Target, a SnoaL-like domain-containing protein: MTANENIAHAWITAFNSRELEQLLDLYADDAQHYSPKLKDRQPETQGLIKGRNALREWWRGAYDRLPSLQYVLDTVTANADRVFIEYTRRVDGEPDMLVAEVYDIKDGKIVFSRVYHG

Starting nanobody, numbered sequentially along the chain: QLQLQESGPGLVKPSETLSLTCTVSGGSITHSFFNWSWIRQPPGKGLEWIGYILAGTYTDYNPSLKNRVTISVDTSKNQFSLKLSSVTAADTAVYYCARMGLTSLEIESRGQGTLVTVSS

In silico complex, binder last:
């Protein structure tokens, strides 16, 4: 297990515990994030946002809309430049969703994260 | 400032379980970014990493010790602990607890260490 796998464990734990500022600290200040859900809800972004402030507002909104939202980590694969995680998205009243997320890593920080839905 | 202090019995009989506790002050063990680690140094040898716990739940152990090691937390006391089962004389060492960086795995702070001798 490489040291970059630890980013995945910290990410999932911080996300599920609603520790938003800890979650943001995993990211570079100008990091980018892509998500199909972001594309659906904010089409003008085309699914892509940049910077910690935009990420903060995106995830705060998700927590407000989906108070039961939880991610269940399945598999982590990592190398020096990248972390790939597979997890299950669970929301009460919705079917479970299989998700993959890729993190590009530079200097121990996420510089770009991309979400793919199954 | 962050301080780590090992405690536990200094003498353990062969085949029994070595049990140590690390008390942390000046920082919280629940912070999700730090690996709370156990390391040991057998007499006349280099440092050997035992394992760490991250975010209170994720553990990673040295493969050569994995079957015998448990690291756990007690958040109410701001402590984390080591249990090493089925000890032999080869487990005699100075044991250190440490805080290590999330991805670098560099030792950021370390206790003074405690000698544990495995002897009849």
């Amino acid at each position: 297990m490489t040291a970059n796998e630890n980013i995945a464990h910290a990410w999932i734990t911080a996300f599920n515990s609603r520790e938003l500022e800890q979650l943001l600290d995993l990211y570079a200040d100008d990091a980018q994030h892509y998500s199909p859900k972001l594309k659906d809800r904010q089409p003008e972004t085309q699914g892509l946002i940049k910077g910690r402030n935009a990420l903060r507002e995106w995830w705060r909104g998700a927590y407000d809309r989906l108070p039961s939202l939880q991610y269940v980590l399945d598999t982590v694969t990592a190398n020096a430049d990248r972390v790939f995680i597979e997890y299950t998205r669970r929301v009460d009243g919705e079917p479970d969703m299989l998700v993959a997320e890729v993190y590009d890593i530079k200097d121990g920080k996420i510089v770009f994260s991309r979400v793919y839905h199954g | 400032q962050l301080q780590l202090q090992e405690s536990g019995p200094g003498l353990v009989k062969p085949s029994e379980t070595l049990s140590l506790t690390c008390t942390v002050s000046g920082g919280s063990i629940t912070h999700s970014f730090f690996n709370w680690s156990w390391i040991r140094q057998p007499p006349g040898k280099g440092l050997e990493w035992i394992g760490y716990i991250l975010a209170g739940t994720y553990t990673d152990y040295n493969p050569s010790l994995k079957n015998r090691v448990t690291i756990s937390v007690d958040t109410s006391k701001n402590q984390f602990s080591l249990k090493l089962s089925s000890v032999t004389a080869a487990d005699t060492a100075v044991y250190y607890c440490a805080r290590m960086g999330l991805t670098s795995l560099e030792i950021e702070s370390r206790g003074q260490g405690t000698l544990v001798t495995v002897s009849s």

Every structure and binding outcome described here comes from computational prediction rather than measurement.

## Variant 1: L54G

What happens when L54G removes a side chain from the binder's CDR2 loop?

Result: Predicted binding is much weaker. Leu54 rests against the target's Asn6, and with glycine the complex can no longer be modelled with confidence. Lost packing and a looser backbone may both contribute. The starting sequence remains the working design.

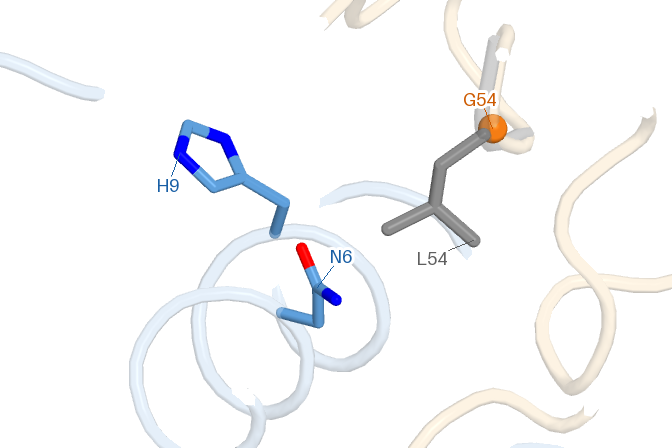
L54G beside target Asn6 and His9, with the old side chain in gray, the new residue in orange and target residues in blue. Only one of the repeated predictions is pictured each time, with dashes for its possible hydrogen bonds; some don't hold up in repeat predictions, and the text doesn't count them.

## Variant 2: L102T

How does the binder respond to L102T, a smaller, more polar residue in CDR3?

Result: Computed binding goes down sharply. Leu102 contacts target Asn6, Ile7 and Ala10, and its backbone hydrogen-bonds to Asn6. The threonine variant has no reliable placement, perhaps because it cannot cover this largely nonpolar stretch of helix. Leucine stays.

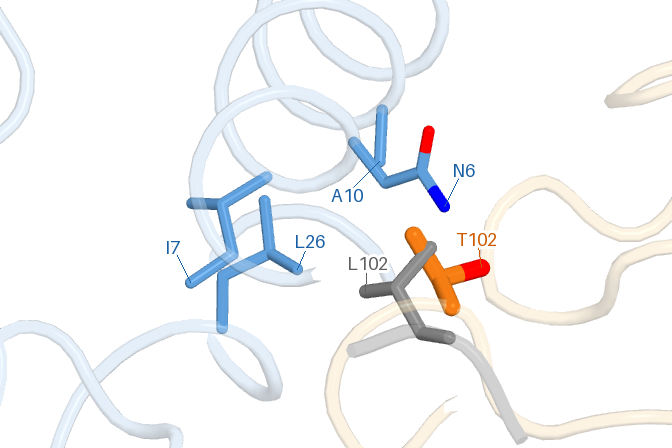
L102T with target Asn6, Ile7, Ala10 and Leu26.

## Variant 3: F33L

What follows when F33L trades an aromatic ring in CDR1 for a branched side chain?

Result: Predicted affinity increases greatly. Both residues lie against target Gln22, Asp25 and Leu26, so the contacts alone do not explain the gain. Leucine may fit this helical surface more comfortably than a rigid ring. F33L enters the working design.

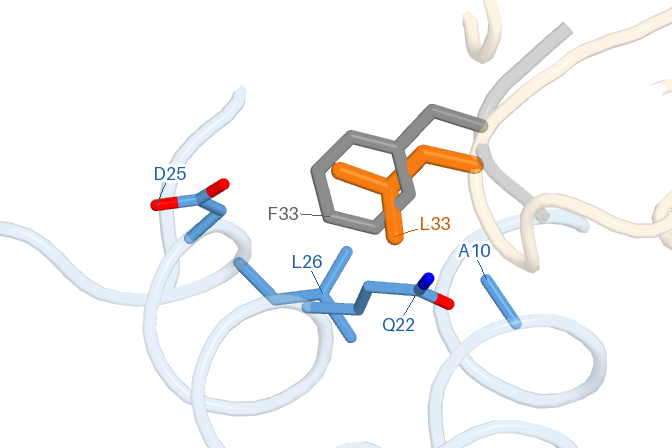
F33L with target Ala10, Gln22, Asp25 and Leu26.

## Variant 4: T103W

What is the effect of T103W, which places tryptophan in CDR3?

Result: The predicted effect is strongly negative. Thr103 sits against target Ala3 and Ile7, whereas the tryptophan variant yields no trustworthy binding mode. The space beside this helix probably suits a compact residue, and threonine is kept.

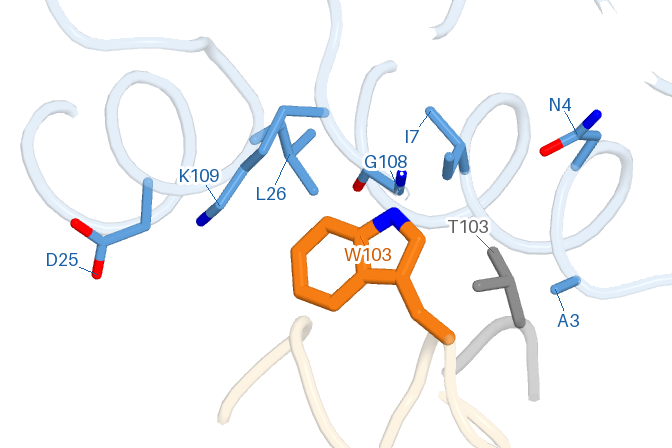
T103W with target Ala3, Asn4, Ile7, Asp25, Leu26, Gly108 and Lys109.

## Variant 5: T103Y

How does T103Y fare, with a single ring and a hydroxyl at the same position?

Result: Predicted binding is again far weaker than in the working design. Threonine's fit against target Ala3 and Ile7 gives way to an uncertain complex. Since tyrosine retains a hydroxyl, bulk is the likelier problem for both aromatic residues. Thr103 remains.

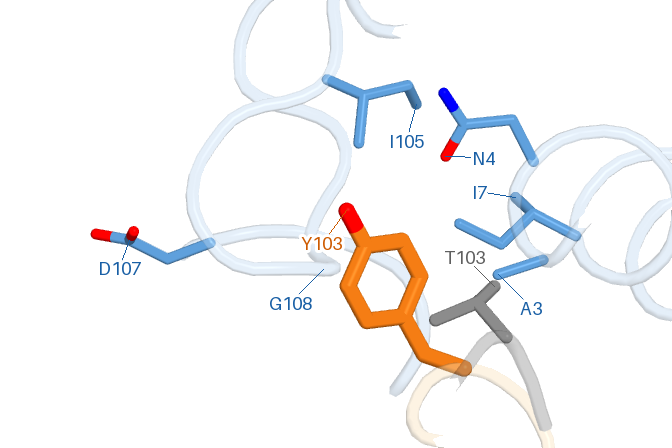
T103Y with target Ala3, Asn4, Ile7, Ile105, Asp107 and Gly108.

## Variant 6: L54F

What does L54F do by enlarging this CDR2 side chain?

Result: Predicted affinity decreases steeply. Leucine meets target Asn6, but the phenylalanine variant cannot be placed reliably. Together with glycine, this suggests that the site needs something of leucine's size and shape. Leu54 is retained.

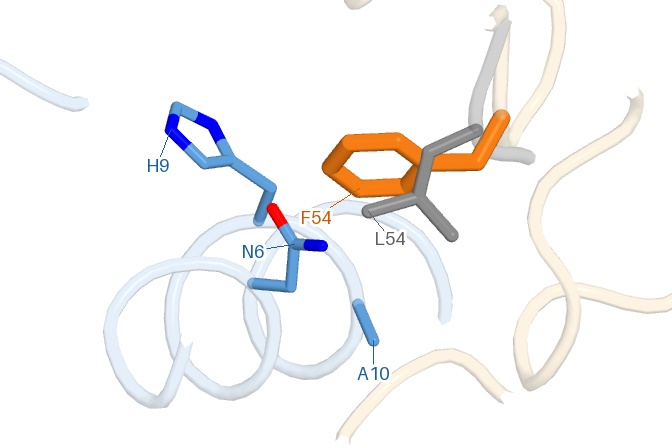
L54F laid onto the earlier design's pose, with target Asn6, His9 and Ala10.

## Variant 7: Y58T

What changes when Y58T replaces a CDR2 ring with a short polar side chain?

Result: Computed binding goes down a long way. Thr58 still touches target His9 and also reaches Met1. Binder Leu54 gains contact with His9 and binder Asp60 hydrogen-bonds to the Met1 backbone, while binder Tyr52 loses its packing against target Asn6. The additions apparently cannot replace the aromatic packing, and Tyr58 stays.

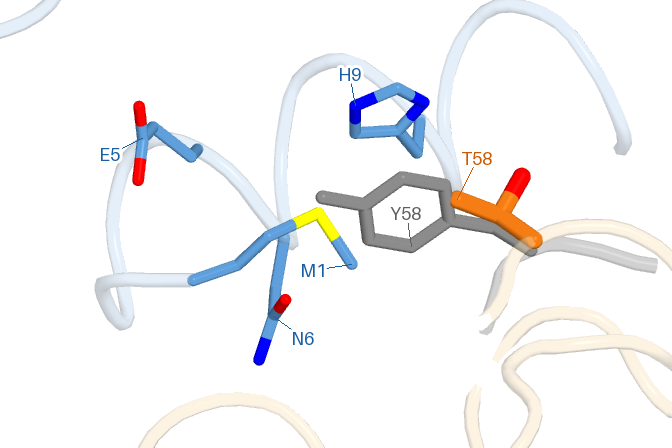
Y58T with target Met1, Glu5, Asn6 and His9.

## Variant 8: M100L

Does M100L, an exchange of hydrophobic residues in CDR3, make a difference?

Result: Predicted binding is stronger. Neither residue touches the target consistently, so direct contacts offer no explanation. Leucine might help support the loop's shape. M100L joins F33L in the working design.

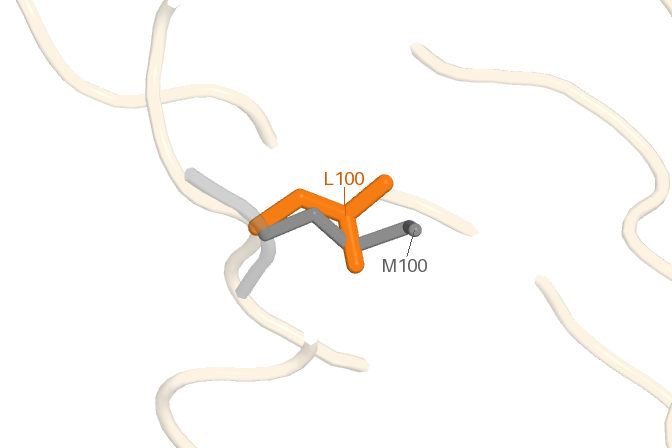
M100L, with no target residue close enough to be drawn.

## Variant 9: T57G

What happens when T57G introduces glycine into CDR2?

Result: Computed binding goes up. Thr57 only grazes target Thr13, Gly57 makes no lasting contact, and binder Ala55 loses its own contact with Thr13. These losses do not account for the gain, though glycine may let the loop turn with less strain. T57G is carried forward.

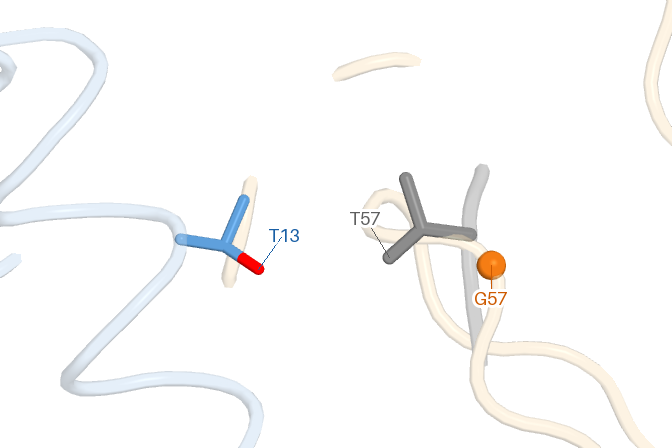
T57G with target Thr13.

## Variant 10: L33F

How does L33F, restoring phenylalanine to CDR1, behave alongside Gly57 and Leu100 in the binder?

Result: Predicted affinity decreases greatly. Phe33 meets the same target residues as leucine, Gln22, Asp25 and Leu26, and binder Leu102 gains contact with target Ile7. The preference for leucine thus holds in both backgrounds, plausibly because of shape. Leu33 stays.

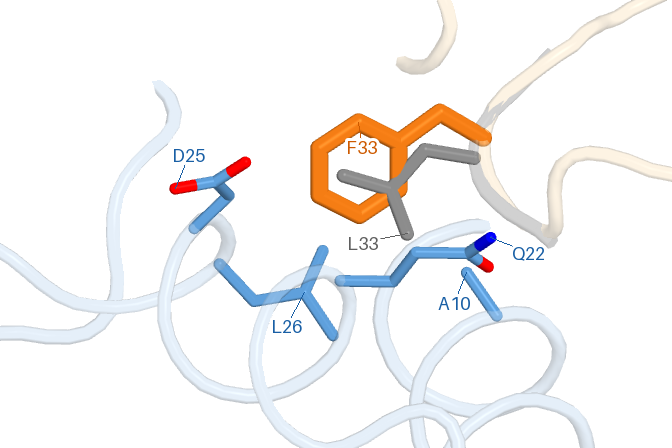
L33F with target Ala10, Gln22, Asp25 and Leu26.

## Variant 11: S32F

What comes of S32F, which swaps a CDR1 serine for an aromatic residue?

Result: The predicted effect is large and negative. Ser32 contacts target Thr13 and Ala14 and hydrogen-bonds to Gln22 through both backbone and side chain. Phenylalanine extends to target Ser17 and Glu19 but forfeits the side-chain bond, and binder His31 and Leu33 lose their packing against Gln22. Wider coverage seems a poor exchange for that arrangement, so serine remains.

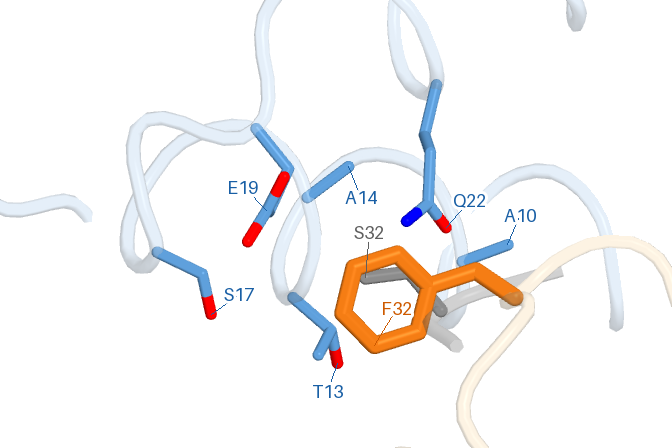
S32F with target Ala10, Thr13, Ala14, Ser17, Glu19 and Gln22.

## Variant 12: S104M

What does S104M do by lengthening a CDR3 side chain?

Result: Predicted binding becomes much weaker. Ser104 merely brushes target Met1, yet methionine leaves the binder without a dependable pose. So faint a contact explains little, although crowding or an altered loop shape is possible. The working design is unchanged.

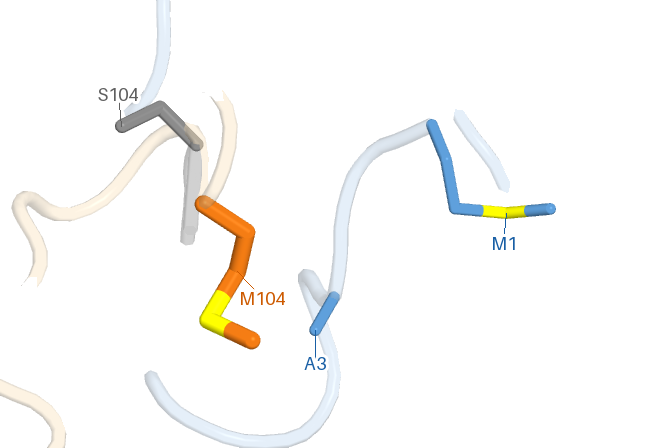
S104M laid onto the earlier design's pose, with target Met1 and Ala3.

## Variant 13: Y58H

How does Y58H, exchanging one CDR2 ring for another, compare with the working design?

Result: Computed binding is about level. His58 keeps the packing against target His9 and adds a hydrogen bond to it, while binder Thr103 loses its backbone bond to target Ala3 and its contact with Asn4. These changes may offset each other. The contrast with threonine suggests that a ring matters here. Tyr58 is kept.

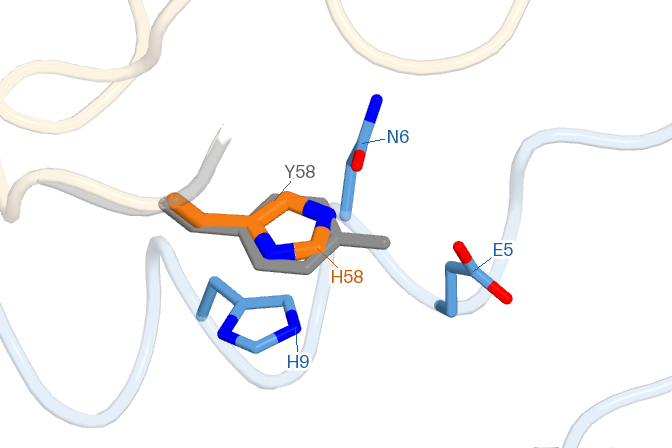
Y58H with target Glu5, Asn6 and His9.

## Variant 14: L33E

What follows when L33E brings a negative charge into CDR1?

Result: Computed binding goes down markedly. Glu33 forms a salt bridge with target Lys109, but gives up leucine's contacts with Gln22 and Leu26 and lies against the similarly charged Asp25. Repulsion and lost nonpolar packing probably outweigh the new pairing. Leucine remains.

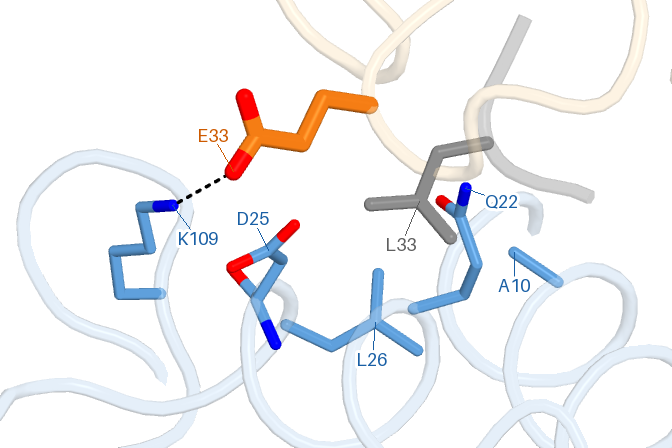
L33E with target Ala10, Gln22, Asp25, Leu26 and Lys109.

## Variant 15: Y52H

What is the effect of Y52H, a smaller ring at another CDR2 position?

Result: Predicted affinity decreases. Both residues hydrogen-bond to target Asn6, but only tyrosine also packs against it, suggesting that the bond is just part of its contribution. Tyr52 stays.

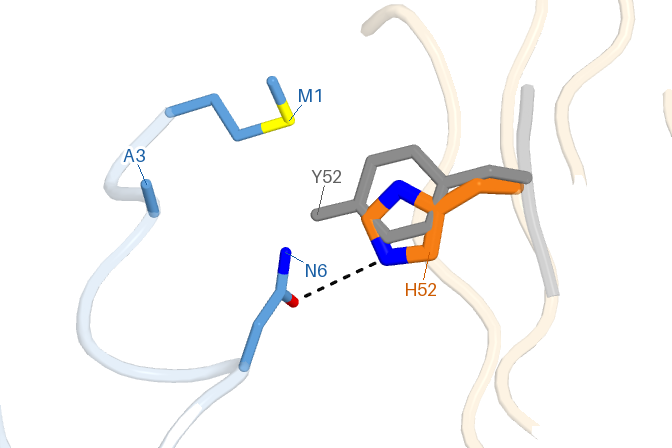
Y52H with target Met1, Ala3 and Asn6.

## Variant 16: H31S

How does the binder fare when H31S shortens a CDR1 side chain?

Result: Predicted binding is weaker. His31 leans on target Gln22, which serine scarcely reaches. Binder Ser32 leaves target Thr13 and Ala14 to rest against Gln22, bonding to that residue's backbone in place of its side chain, and binder Leu102 gains contact with target Ile7. Histidine may help hold CDR1 in position, and it is retained.

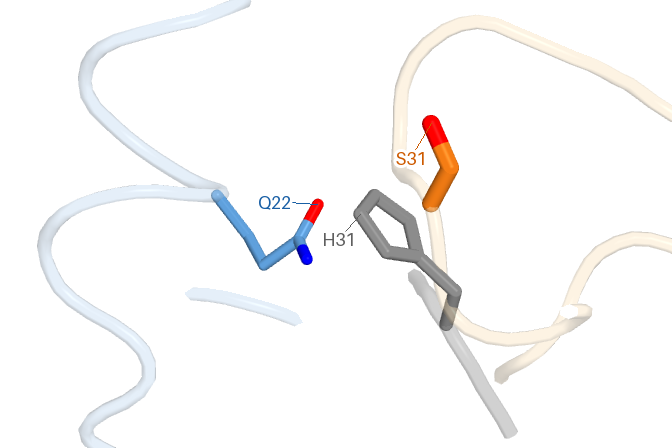
H31S with target Gln22.

## What the target wants

The best design carries F33L, T57G and M100L. Its interface is modelled with confidence, and its predicted binding is much stronger than that of the starting nanobody.

Final sequence: QLQLQESGPGLVKPSETLSLTCTVSGGSITHSLFNWSWIRQPPGKGLEWIGYILAGGYTDYNPSLKNRVTISVDTSKNQFSLKLSSVTAADTAVYYCARLGLTSLEIESRGQGTLVTVSS

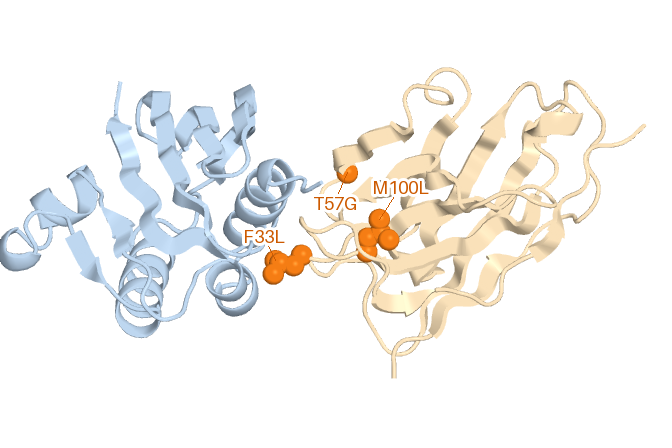
The whole final complex, with the target in pale blue, the binder in pale orange and side chains that differ from the start as orange spheres.

In CDR1, the predictions favor His31 and a small, hydrogen-bonding Ser32 around target Gln22, with aliphatic Leu33 against Gln22, Asp25 and Leu26. In CDR2, they favor Tyr52 for both bonding and packing at target Asn6, medium-sized Leu54 against the same residue, and a tyrosine or histidine ring at position 58 facing target His9.

In CDR3, the preferred residues are hydrophobic Leu102 over target Asn6 and Ala10, and compact Thr103 beside target Ala3, Asn4 and Ile7, each making a backbone hydrogen bond. Binder Leu105 also touches Ala3 but is untested. Binder Gly57 and Leu100 improve computed binding without steady target contact.

The predictions argue against aromatic bulk at binder positions 32, 33, 54 and 103, a negative charge at 33 and methionine at 104. They also disfavor trimming His31 to serine, Tyr52 to histidine, Leu54 to glycine, or Tyr58 or Leu102 to threonine. On this largely helical surface, a well-matched shape appears to matter more than reaching additional residues.